# Editing a helical minibinder against an alpha/beta hydrolase

The site on this alpha/beta hydrolase, from the Terrabacteria group, posed a problem of mixed chemistry. Aromatic and aliphatic side chains lay among acids, a lysine and several histidines, much of it on loops. A binder had to cover the greasy parts without stranding polar groups, which pay for losing their water unless they find a new partner.

Target sequence: MWIYKILIYGGVILKKAMIYVHGKGGSYLEAEQFKNICLDFDVFGVDYNDYFPWIVKNKIMEVYDKISEKYDYIYVLANSIGAYFTMHTLQNFKIEKALFISPILDMEQLIIDMMSWANVSEKELSERKEIPTDFGETLSWEYLCFVRANPINWKTPTEILYAEHDNLTSRQTVDKFIDRHCANLTVMNDGEHWFHTDEQIFFRDNWLRKVIQ

Starting minibinder, 64 residues: SAYKERIAAILRRYIRSERRAIRANGNGPEAERAEQRLQNMVRRAATFEGLYDDEIEEILESTQ

The two are predicted to dock like this:
């Protein structure tokens, strides 16, 4: 019966794709955990392991180009820094809705914060170009210049899941983004940046079910 | 993971060095503010590196 209904309605079933853009230290394999939640979607994880925006852009576009003419609607699910890469890459492309988990919304400020943690001045970074830090990161002048030269004009309807205790993105930064964009905010009380405990994952998954309807 | 263990070791050395400098200036309100700034910076840096809040608090506690 169900199979016959599909054949009868041939062109009626709208095809939806979800592009998943992971955060730092993640992988495209994380997309598998969302397939049981996004039942009406084909879910595609972006395979990247280099965090320069000009490299990540190419990886996101490889996925987008493969699916853009095969699907009626394309959504993006992005985690943390993956939200920055999504906005940089896809701001001028057709995306039905974006879903951001603990997003990095101000990449310039994050780089400036890392410079402050490392006690590195802008003059010093501009002269040395790349400075390894005592906490395992390498600061890049090229990265900072790129972020400044490539402002984002994000127009896509966006749902944001924000953790009350997010150490990386302040509530002020999120509120400013909401005020300037077509975006809605959901806050998990007592949540943290990385949604990883059973309670946090349950909250995230319920949010995701709700906002993709 | 090996990455998280390496980051934890780096952060423990950093915290010990900074706390020694803070305590060299006494135990007054200025030292308390400096300690709080240190903890906030460590929480931010560690979170960026992928550490969970309970792992970060263990690092801060274990270096007292």
């Amino acid at each position: 019966m169900w199979i016959y209904k599909i054949l009868i309605y041939g062109g009626v079933i709208l095809k939806k794709a979800m592009i998943y853009v992971h955060g730092k230290g993640g992988s495209y394999l994380e997309a598998e955990q969302f397939k049981n939640i996004c039942l009406d979607f084909d879910v595609f994880g972006v395979d990247y392991n280099d965090y320069f925006p000009w490299i990540v852009k190419n990886k996101i576009m490889e996925v987008y180009d493969k699916i853009s003419e095969k699907y009626d609607y394309i959504y993006v699910l992005a985690n943390s820094i993956g939200a920055y890469f999504t906005m940089h890459t896809l701001q001028n492309f057709k995306i039905e809705k974006a879903l951001f988990i603990s997003p990095i919304l101000d990449m310039e400020q994050l780089i400036i914060d890392m410079m402050s943690w490392a006690n590195v001045s802008e003059k010093e970074l501009s002269e040395r170009k790349e400075i390894p830090t005592d906490f395992g990161e390498t600061l890049s002048w090229e990265y900072l210049c790129f972020v400044r030269a490539n402002p984002i004009n994000w127009k896509t309807p966006t749902e944001i899941l924000y953790a009350e205790h997010d150490n990386l993105t302040s509530r002020q930064t999120v509120d400013k983004f909401i005020d300037r964009h077509c975006a809605n905010l959901t806050v998990m009380n007592d949540g943290e940046h990385w949604f990883h405990t059973d309670e946090q994952i349950f909250f995230r998954d319920n949010w995701l079910r709700k906002v993709i309807q | 993971s090996a990455y998280k263990e390496r980051i934890a070791a780096i952060l423990r050395r950093y915290i010990r060095s900074e706390r020694r400098a803070i305590r060299a200036n006494g135990n007054g309100p200025e030292a308390e503010r400096a300690e709080q700034r240190l903890q906030n910076m460590v929480r931010r840096a560690a979170t960026f590196e992928g550490l969970y809040d309970d792992e970060i608090e263990e690092i801060l506690e274990s270096t007292q």

All structures and binding outcomes here came from computation, with no experiment behind them.

In the starting model, the binder's second helix supplied most of the interface, lying against the target's W117, L168 and their neighbors. Its first helix touched the target's F135, while a loop and the start of its third helix met the target's E192 to H196 stretch. A script chose the edits, and each trial was built on and compared with the best design so far, called the reference.

## Trial 1: M41→L + Y52→D + I56→L

These edits were predicted to make the binder bind much worse. In the reference, M41 on helix 2 rested against the target's W117, and Y52 in the following loop lay on the target's W194 and H196. I56 on helix 3 only grazed the target's N167.

The variant could not be placed reliably, so there were no new contacts to inspect. Two edits were conservative, which made Y52→D the natural suspect, since a short carboxylate is a poor substitute for a ring stacked against other rings. That remained an inference, and the starting design stayed the reference.

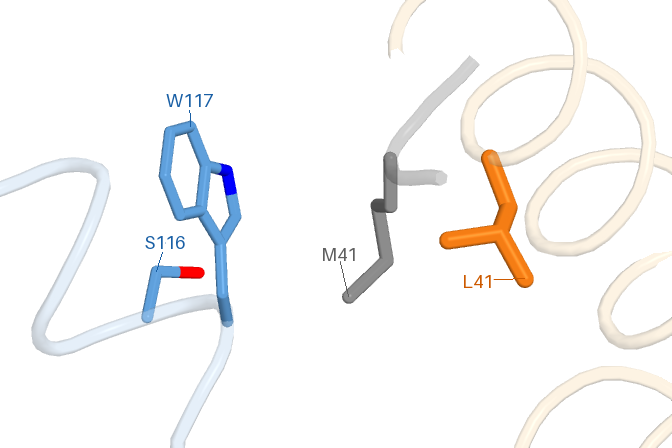
M41→L near the target's S116 and W117, with the variant laid onto the earlier pose, the old side chain in gray, the new one in orange and target residues in blue. In every panel, a dashed line is a polar contact in that particular model; the description keeps to bonds found in a majority of the models.

## Trial 2: R44→Q + L51→I + D53→M

In the prediction, this variant engaged the target far less strongly than the reference did. The binder's R44, on helix 2, had formed a salt bridge with the target's D113, leaned on W117 and hydrogen-bonded to the backbone of N167 and L168. The binder's D53 had hydrogen-bonded to N167, while loop residue L51 merely brushed the target's W194.

No dependable pose emerged. Glutamine lacks arginine's charge and reach, and methionine cannot reproduce a carboxylate's hydrogen bonding, so either loss could have mattered. The edits were dropped.

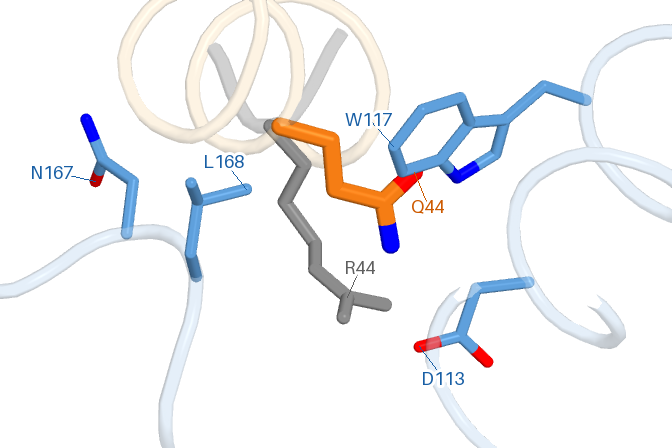
R44→Q with the target's D113, W117, N167 and L168, the variant laid onto the earlier pose.

## Trial 3: Y3→L + Y52→R + D53→H

Under these edits, predicted affinity fell sharply. The binder's Y3, early in helix 1, had made only glancing contact with the target's K24 and E137. Y52 had covered the target's W194 and H196, and D53 had bonded to N167 and, through the backbone, to E192.

Removing D53 might have looked attractive, because its charge sat close to that of the target's E192. Any relief evidently did not offset the combined changes, and the variant found no trustworthy pose. The reference was unchanged.

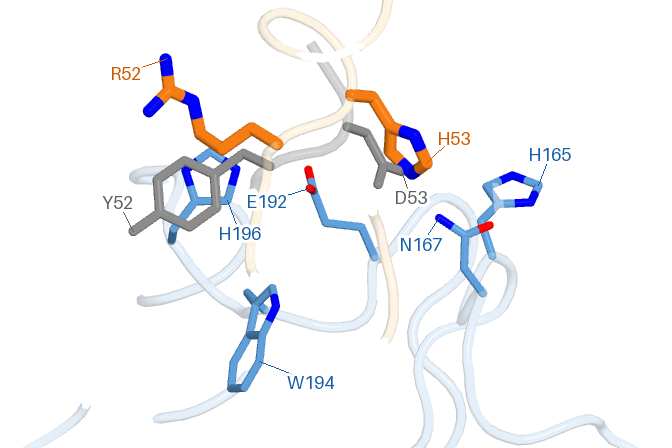
D53→H and Y52→R near the target's N167, E192, W194 and H196, the variant laid onto the earlier pose.

## Trial 4: Y3→D + T47→S + F48→N

Judged against the reference, this variant's modelled hold on the target was looser. The binder's F48 had sat in the middle of the interface, among the target's K24, L110, M114, W117, E137 and L168. Beside it on helix 2, T47 had hydrogen-bonded to the target's N167, packed against L168 and H193, and made a backbone hydrogen bond to W194.

The binder now adopted a different pose. N48 hydrogen-bonded to the target's E32, while S47 and D3, which replaced the marginal Y3 contact, had no consistent partners. Losing both a ring and a methyl group probably left too little to fill the original site. None of the edits was kept.

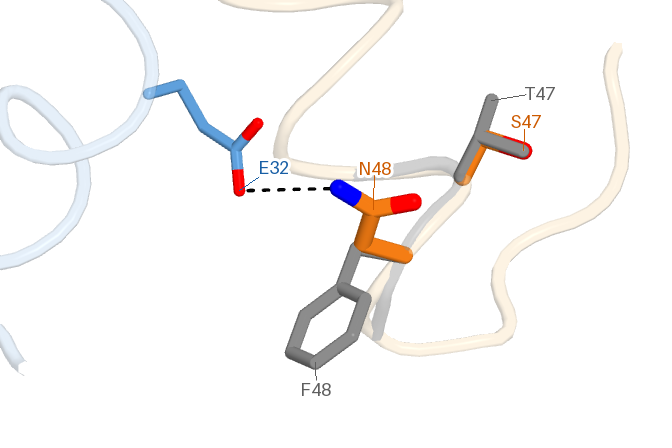
F48→N and T47→S with the target's E32, the old binder laid onto the new pose.

## Trial 5: Y14→F + M41→I + A45→L

This combination was predicted to make the binder bind better. On helix 2, A45 had touched the target's W117, whereas the longer L45 reached both W117 and F135. I41 kept the W117 contact that methionine had made. On helix 1, Y14 had skimmed the same tryptophan, and F14 made no lasting contact.

The likeliest explanation was that leucine filled space between two exposed aromatic rings, burying more nonpolar surface, although its contribution was not isolated. All three edits passed into the new reference.

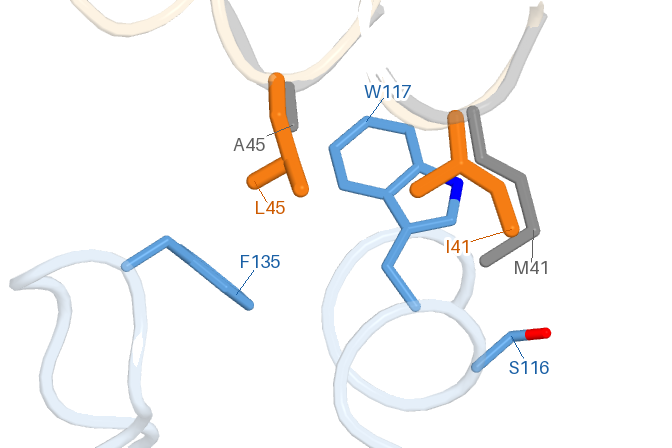
A45→L and M41→I beside the target's S116, W117 and F135.

## Trial 6: I10→M + R43→Y + G50→T

The variant was computed to engage the target much less strongly than the reference did. The binder's I10 on helix 1 had rested on the target's F135, R43 on helix 2 had lain against N167, and G50 had just reached W194.

Without a reliable pose, the contacts could not explain the loss. One possibility was the backbone: G50 sat where helix 2 gave way to a loop, and glycine can adopt turn geometries that are awkward for a branched threonine. The edits were discarded.

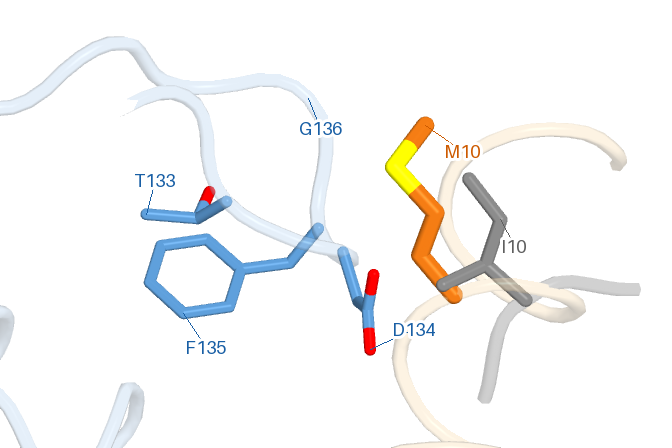
I10→M beside the target's T133, D134, F135 and G136.

## Trial 7: R43→A + R44→V + Y52→Q

With these edits, expected affinity dropped steeply, and no credible pose remained. Both binder arginines had contacted the target's N167, and R44 had also paired with D113 and packed against W117. Valine could offer neither that charge nor that length. Glutamine at binder position 52 likewise lacked the flat ring that had covered the target's W194 and H196.

Both R44 and Y52 had been replaced in earlier failures, which strengthened the suspicion without separating their roles. The reference stood.

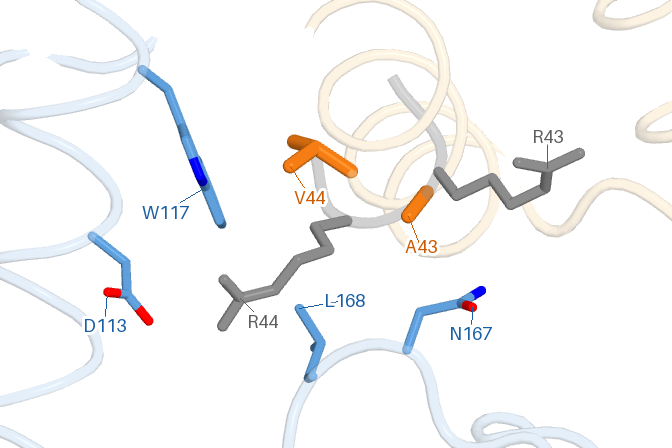
R44→V and R43→A near the target's D113, W117, N167 and L168, the variant laid onto the earlier pose.

## Trial 8: E49→F

Compared with the reference, the E49→F variant's predicted hold was firmer. The binder's E49, at the end of helix 2, had formed a salt bridge with the target's K24, but it also sat against the like-charged E137. F49 packed against both residues.

This single edit showed that a salt bridge could be worth giving up. Phenylalanine presumably removed the repulsion while covering the methylene groups of lysine and glutamate. Contacts shifted elsewhere too: the binder's Y3, I10 and F14 picked up the target's G25, G136 and D134, respectively. The binder's R44 lost its N167 contacts and its packing on D113, though that salt bridge survived. The variant became the reference.

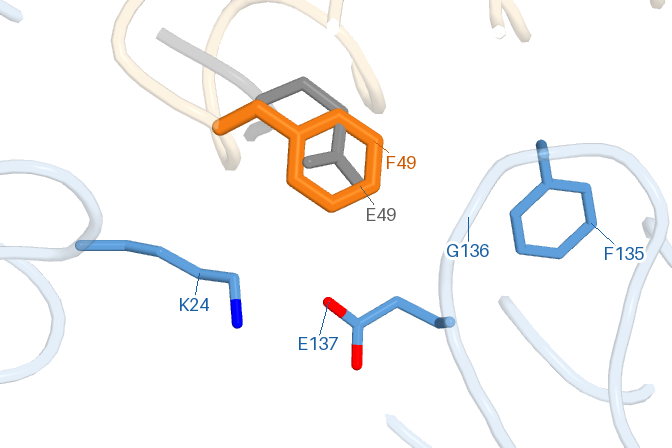
E49→F among the target's K24, F135, G136 and E137.

## Trial 9: N25→T

N25→T was predicted to leave binding about the same. This helix 1 position had no persistent target contact as either asparagine or threonine, so swapping one small polar side chain for another had little to act on. The reference kept N25.

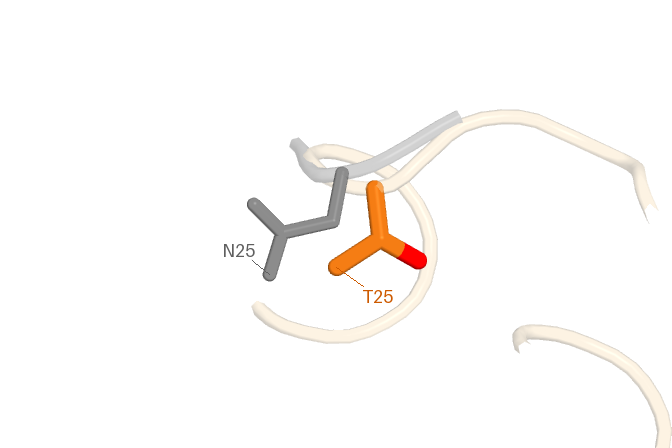
N25→T, with no target residue close enough to be drawn.

## Trial 10: I15→T + R37→D + F48→Y

In the model, this variant engaged the target more strongly than the reference did. Binder positions 15 and 37 made no stable target contact before or after. At position 48, tyrosine kept phenylalanine's packing against the target's K24, L110, M114, E137 and L168, gave up I81 and I104, and added a hydrogen bond to E137. The binder's L11 also came to rest on the target's F135.

Tyrosine plausibly suited this mixed pocket, with its ring against nonpolar side chains and its hydroxyl donating to a carboxylate. Indirect help from the other edits could not be excluded, and all three were carried forward.

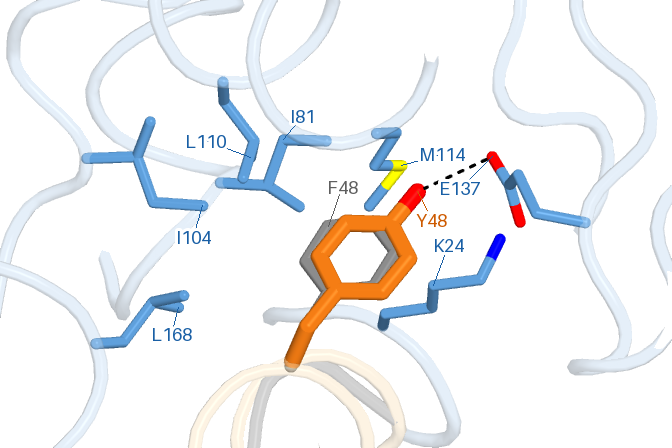
F48→Y among the target's K24, I81, I104, L110, M114, E137 and L168.

## Trial 11: I10→G + R44→L + G50→P

Under this combination, computed affinity went down a long way, and the binder could not be positioned with confidence. Glycine removed the binder side chain that had covered the target's F135 and G136, and it tends to destabilize helices. Leucine at position 44 could not pair with the target's D113. Proline imposed a rigid backbone where the binder's G50 had passed lightly by the target's K24 and W194. Any of these could have contributed, and none was retained.

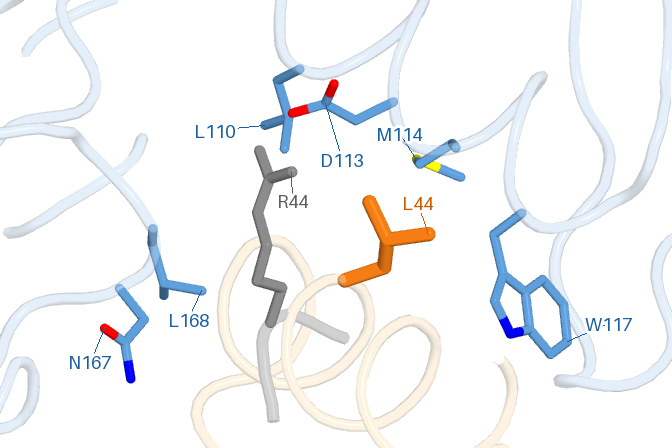
R44→L near the target's L110, D113, M114, W117, N167 and L168.

## Trial 12: R43→G

Judged against the reference, the R43→G variant's predicted hold was neither firmer nor looser. The binder's R43 had packed against the target's N167, and glycine kept only a trace of that contact. The side chain therefore seemed dispensable, suggesting that R43→A had not driven the loss in trial 7. With no gain, the reference kept R43.

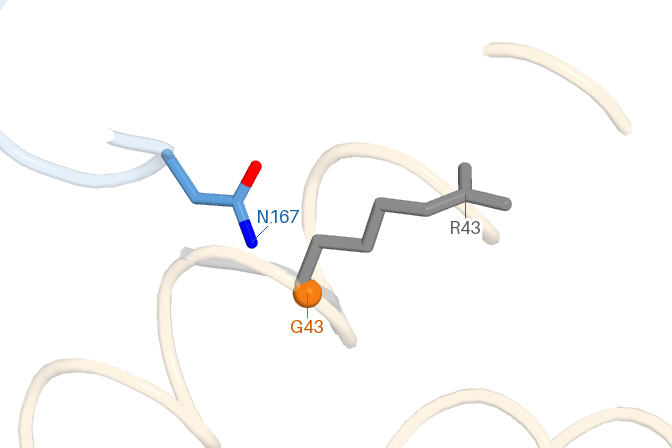
R43→G beside the target's N167.

## Trial 13: I41→Y + T47→Y + F49→Q

These helix 2 edits were predicted to weaken binding greatly. I41 had packed on the target's W117, T47 had fitted among N167, L168, H193 and W194, and F49 had covered K24, G136 and E137.

No convincing pose was found. Tyrosine may have been too bulky for threonine's snug position, and glutamine gave up the ring that had helped in trial 8. The reference remained as it was.

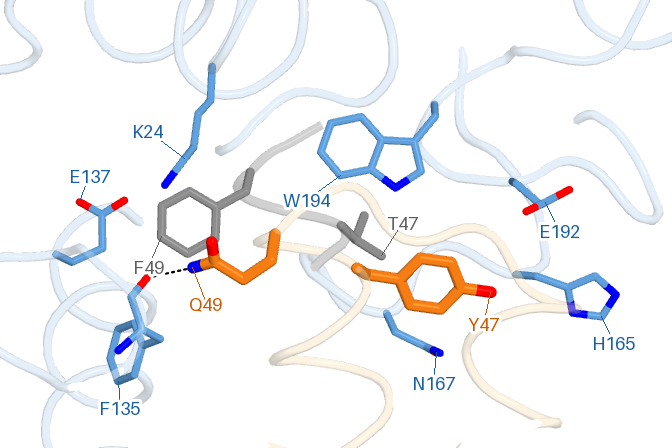
T47→Y and F49→Q near the target's K24, F135, E137, N167 and W194.

## Trial 14: I41→K + Y48→W + D53→V

This variant was expected to engage the target far less strongly than the reference did, and it had no reliable pose. Lysine put a charge where the binder's I41 had met the target's W117. Tryptophan may have overfilled Y48's pocket, and it lacked the hydroxyl that had bonded to the target's E137. Valine could not replace the binder's D53 hydrogen bond to the target's N167. The blame could not be divided, and the edits were set aside.

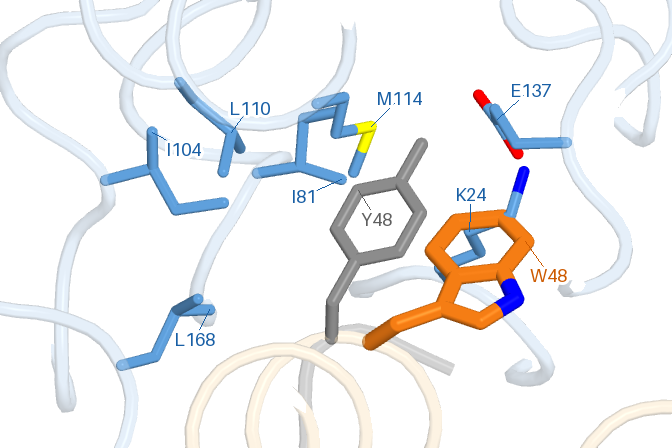
Y48→W among the target's K24, L110, M114, E137 and L168, the variant laid onto the earlier pose.

## Trial 15: I10→T + E18→Q + N27→A

With these edits, predicted affinity held roughly steady. The binder's T10 still touched the target's F135, though it lost isoleucine's contact with G136. Binder positions 18, on helix 1, and 27, in a loop, had no regular target contact in either form. Threonine is branched like isoleucine, which may have preserved enough packing. The reference was retained.

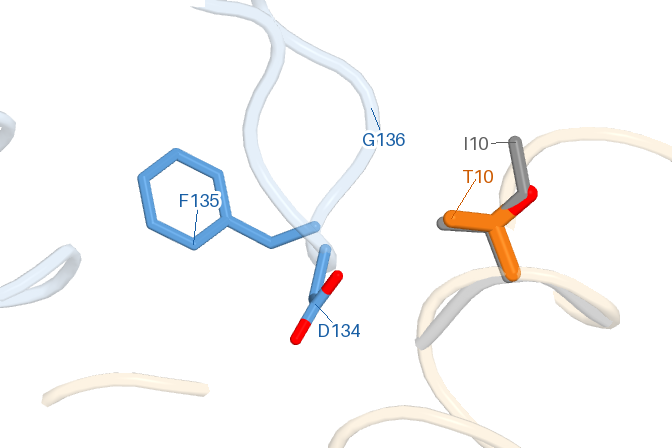
I10→T beside the target's D134, F135 and G136.

## The resulting design

The best design came from trial 10 and carried Y14→F + I15→T + R37→D + M41→I + A45→L + F48→Y + E49→F. It was predicted to bind far better than the start, with a confidently modelled interface.

Final sequence: SAYKERIAAILRRFTRSERRAIRANGNGPEAERAEQDLQNIVRRLATYFGLYDDEIEEILESTQ

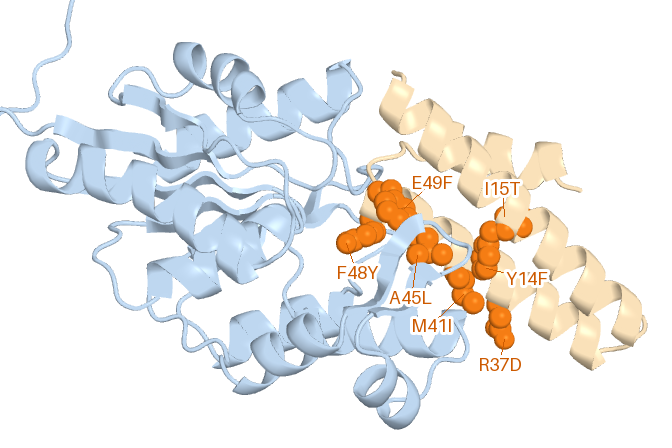
The whole final complex, with the target in pale blue, the binder in pale orange and side chains that differ from the start as orange spheres.

## What this target wanted from a binder

The predictions favored nonpolar coverage along helix 2, with polar groups placed where they had partners. Binder position 48 did best as tyrosine, packing against the target's L110, M114 and L168 while bonding to E137. Position 49 preferred phenylalanine to glutamate beside the target's K24 and E137, the only gain traced to a single edit. Aliphatic side chains at binder positions 41 and 45 covered the target's W117, with L45 extending to F135, which the binder's I10, L11 and F14 also contacted.

The predictions also favored keeping the binder's R44 for the target's D113, a compact T47 and an acidic D53 for N167, an aromatic Y52 for W194 and H196, and G50 at the turn. Every variant that replaced one of these fared worse, though always alongside other edits. Binder positions 25 and 43 were tolerant of the single edits tried, and threonine was acceptable at 10. The changes to avoid appeared to be an acid at 49 beside the target's E137, a small polar residue or an oversized ring at 48, and the removal of side chains that supplied a well-matched charge, hydrogen bond or aromatic face.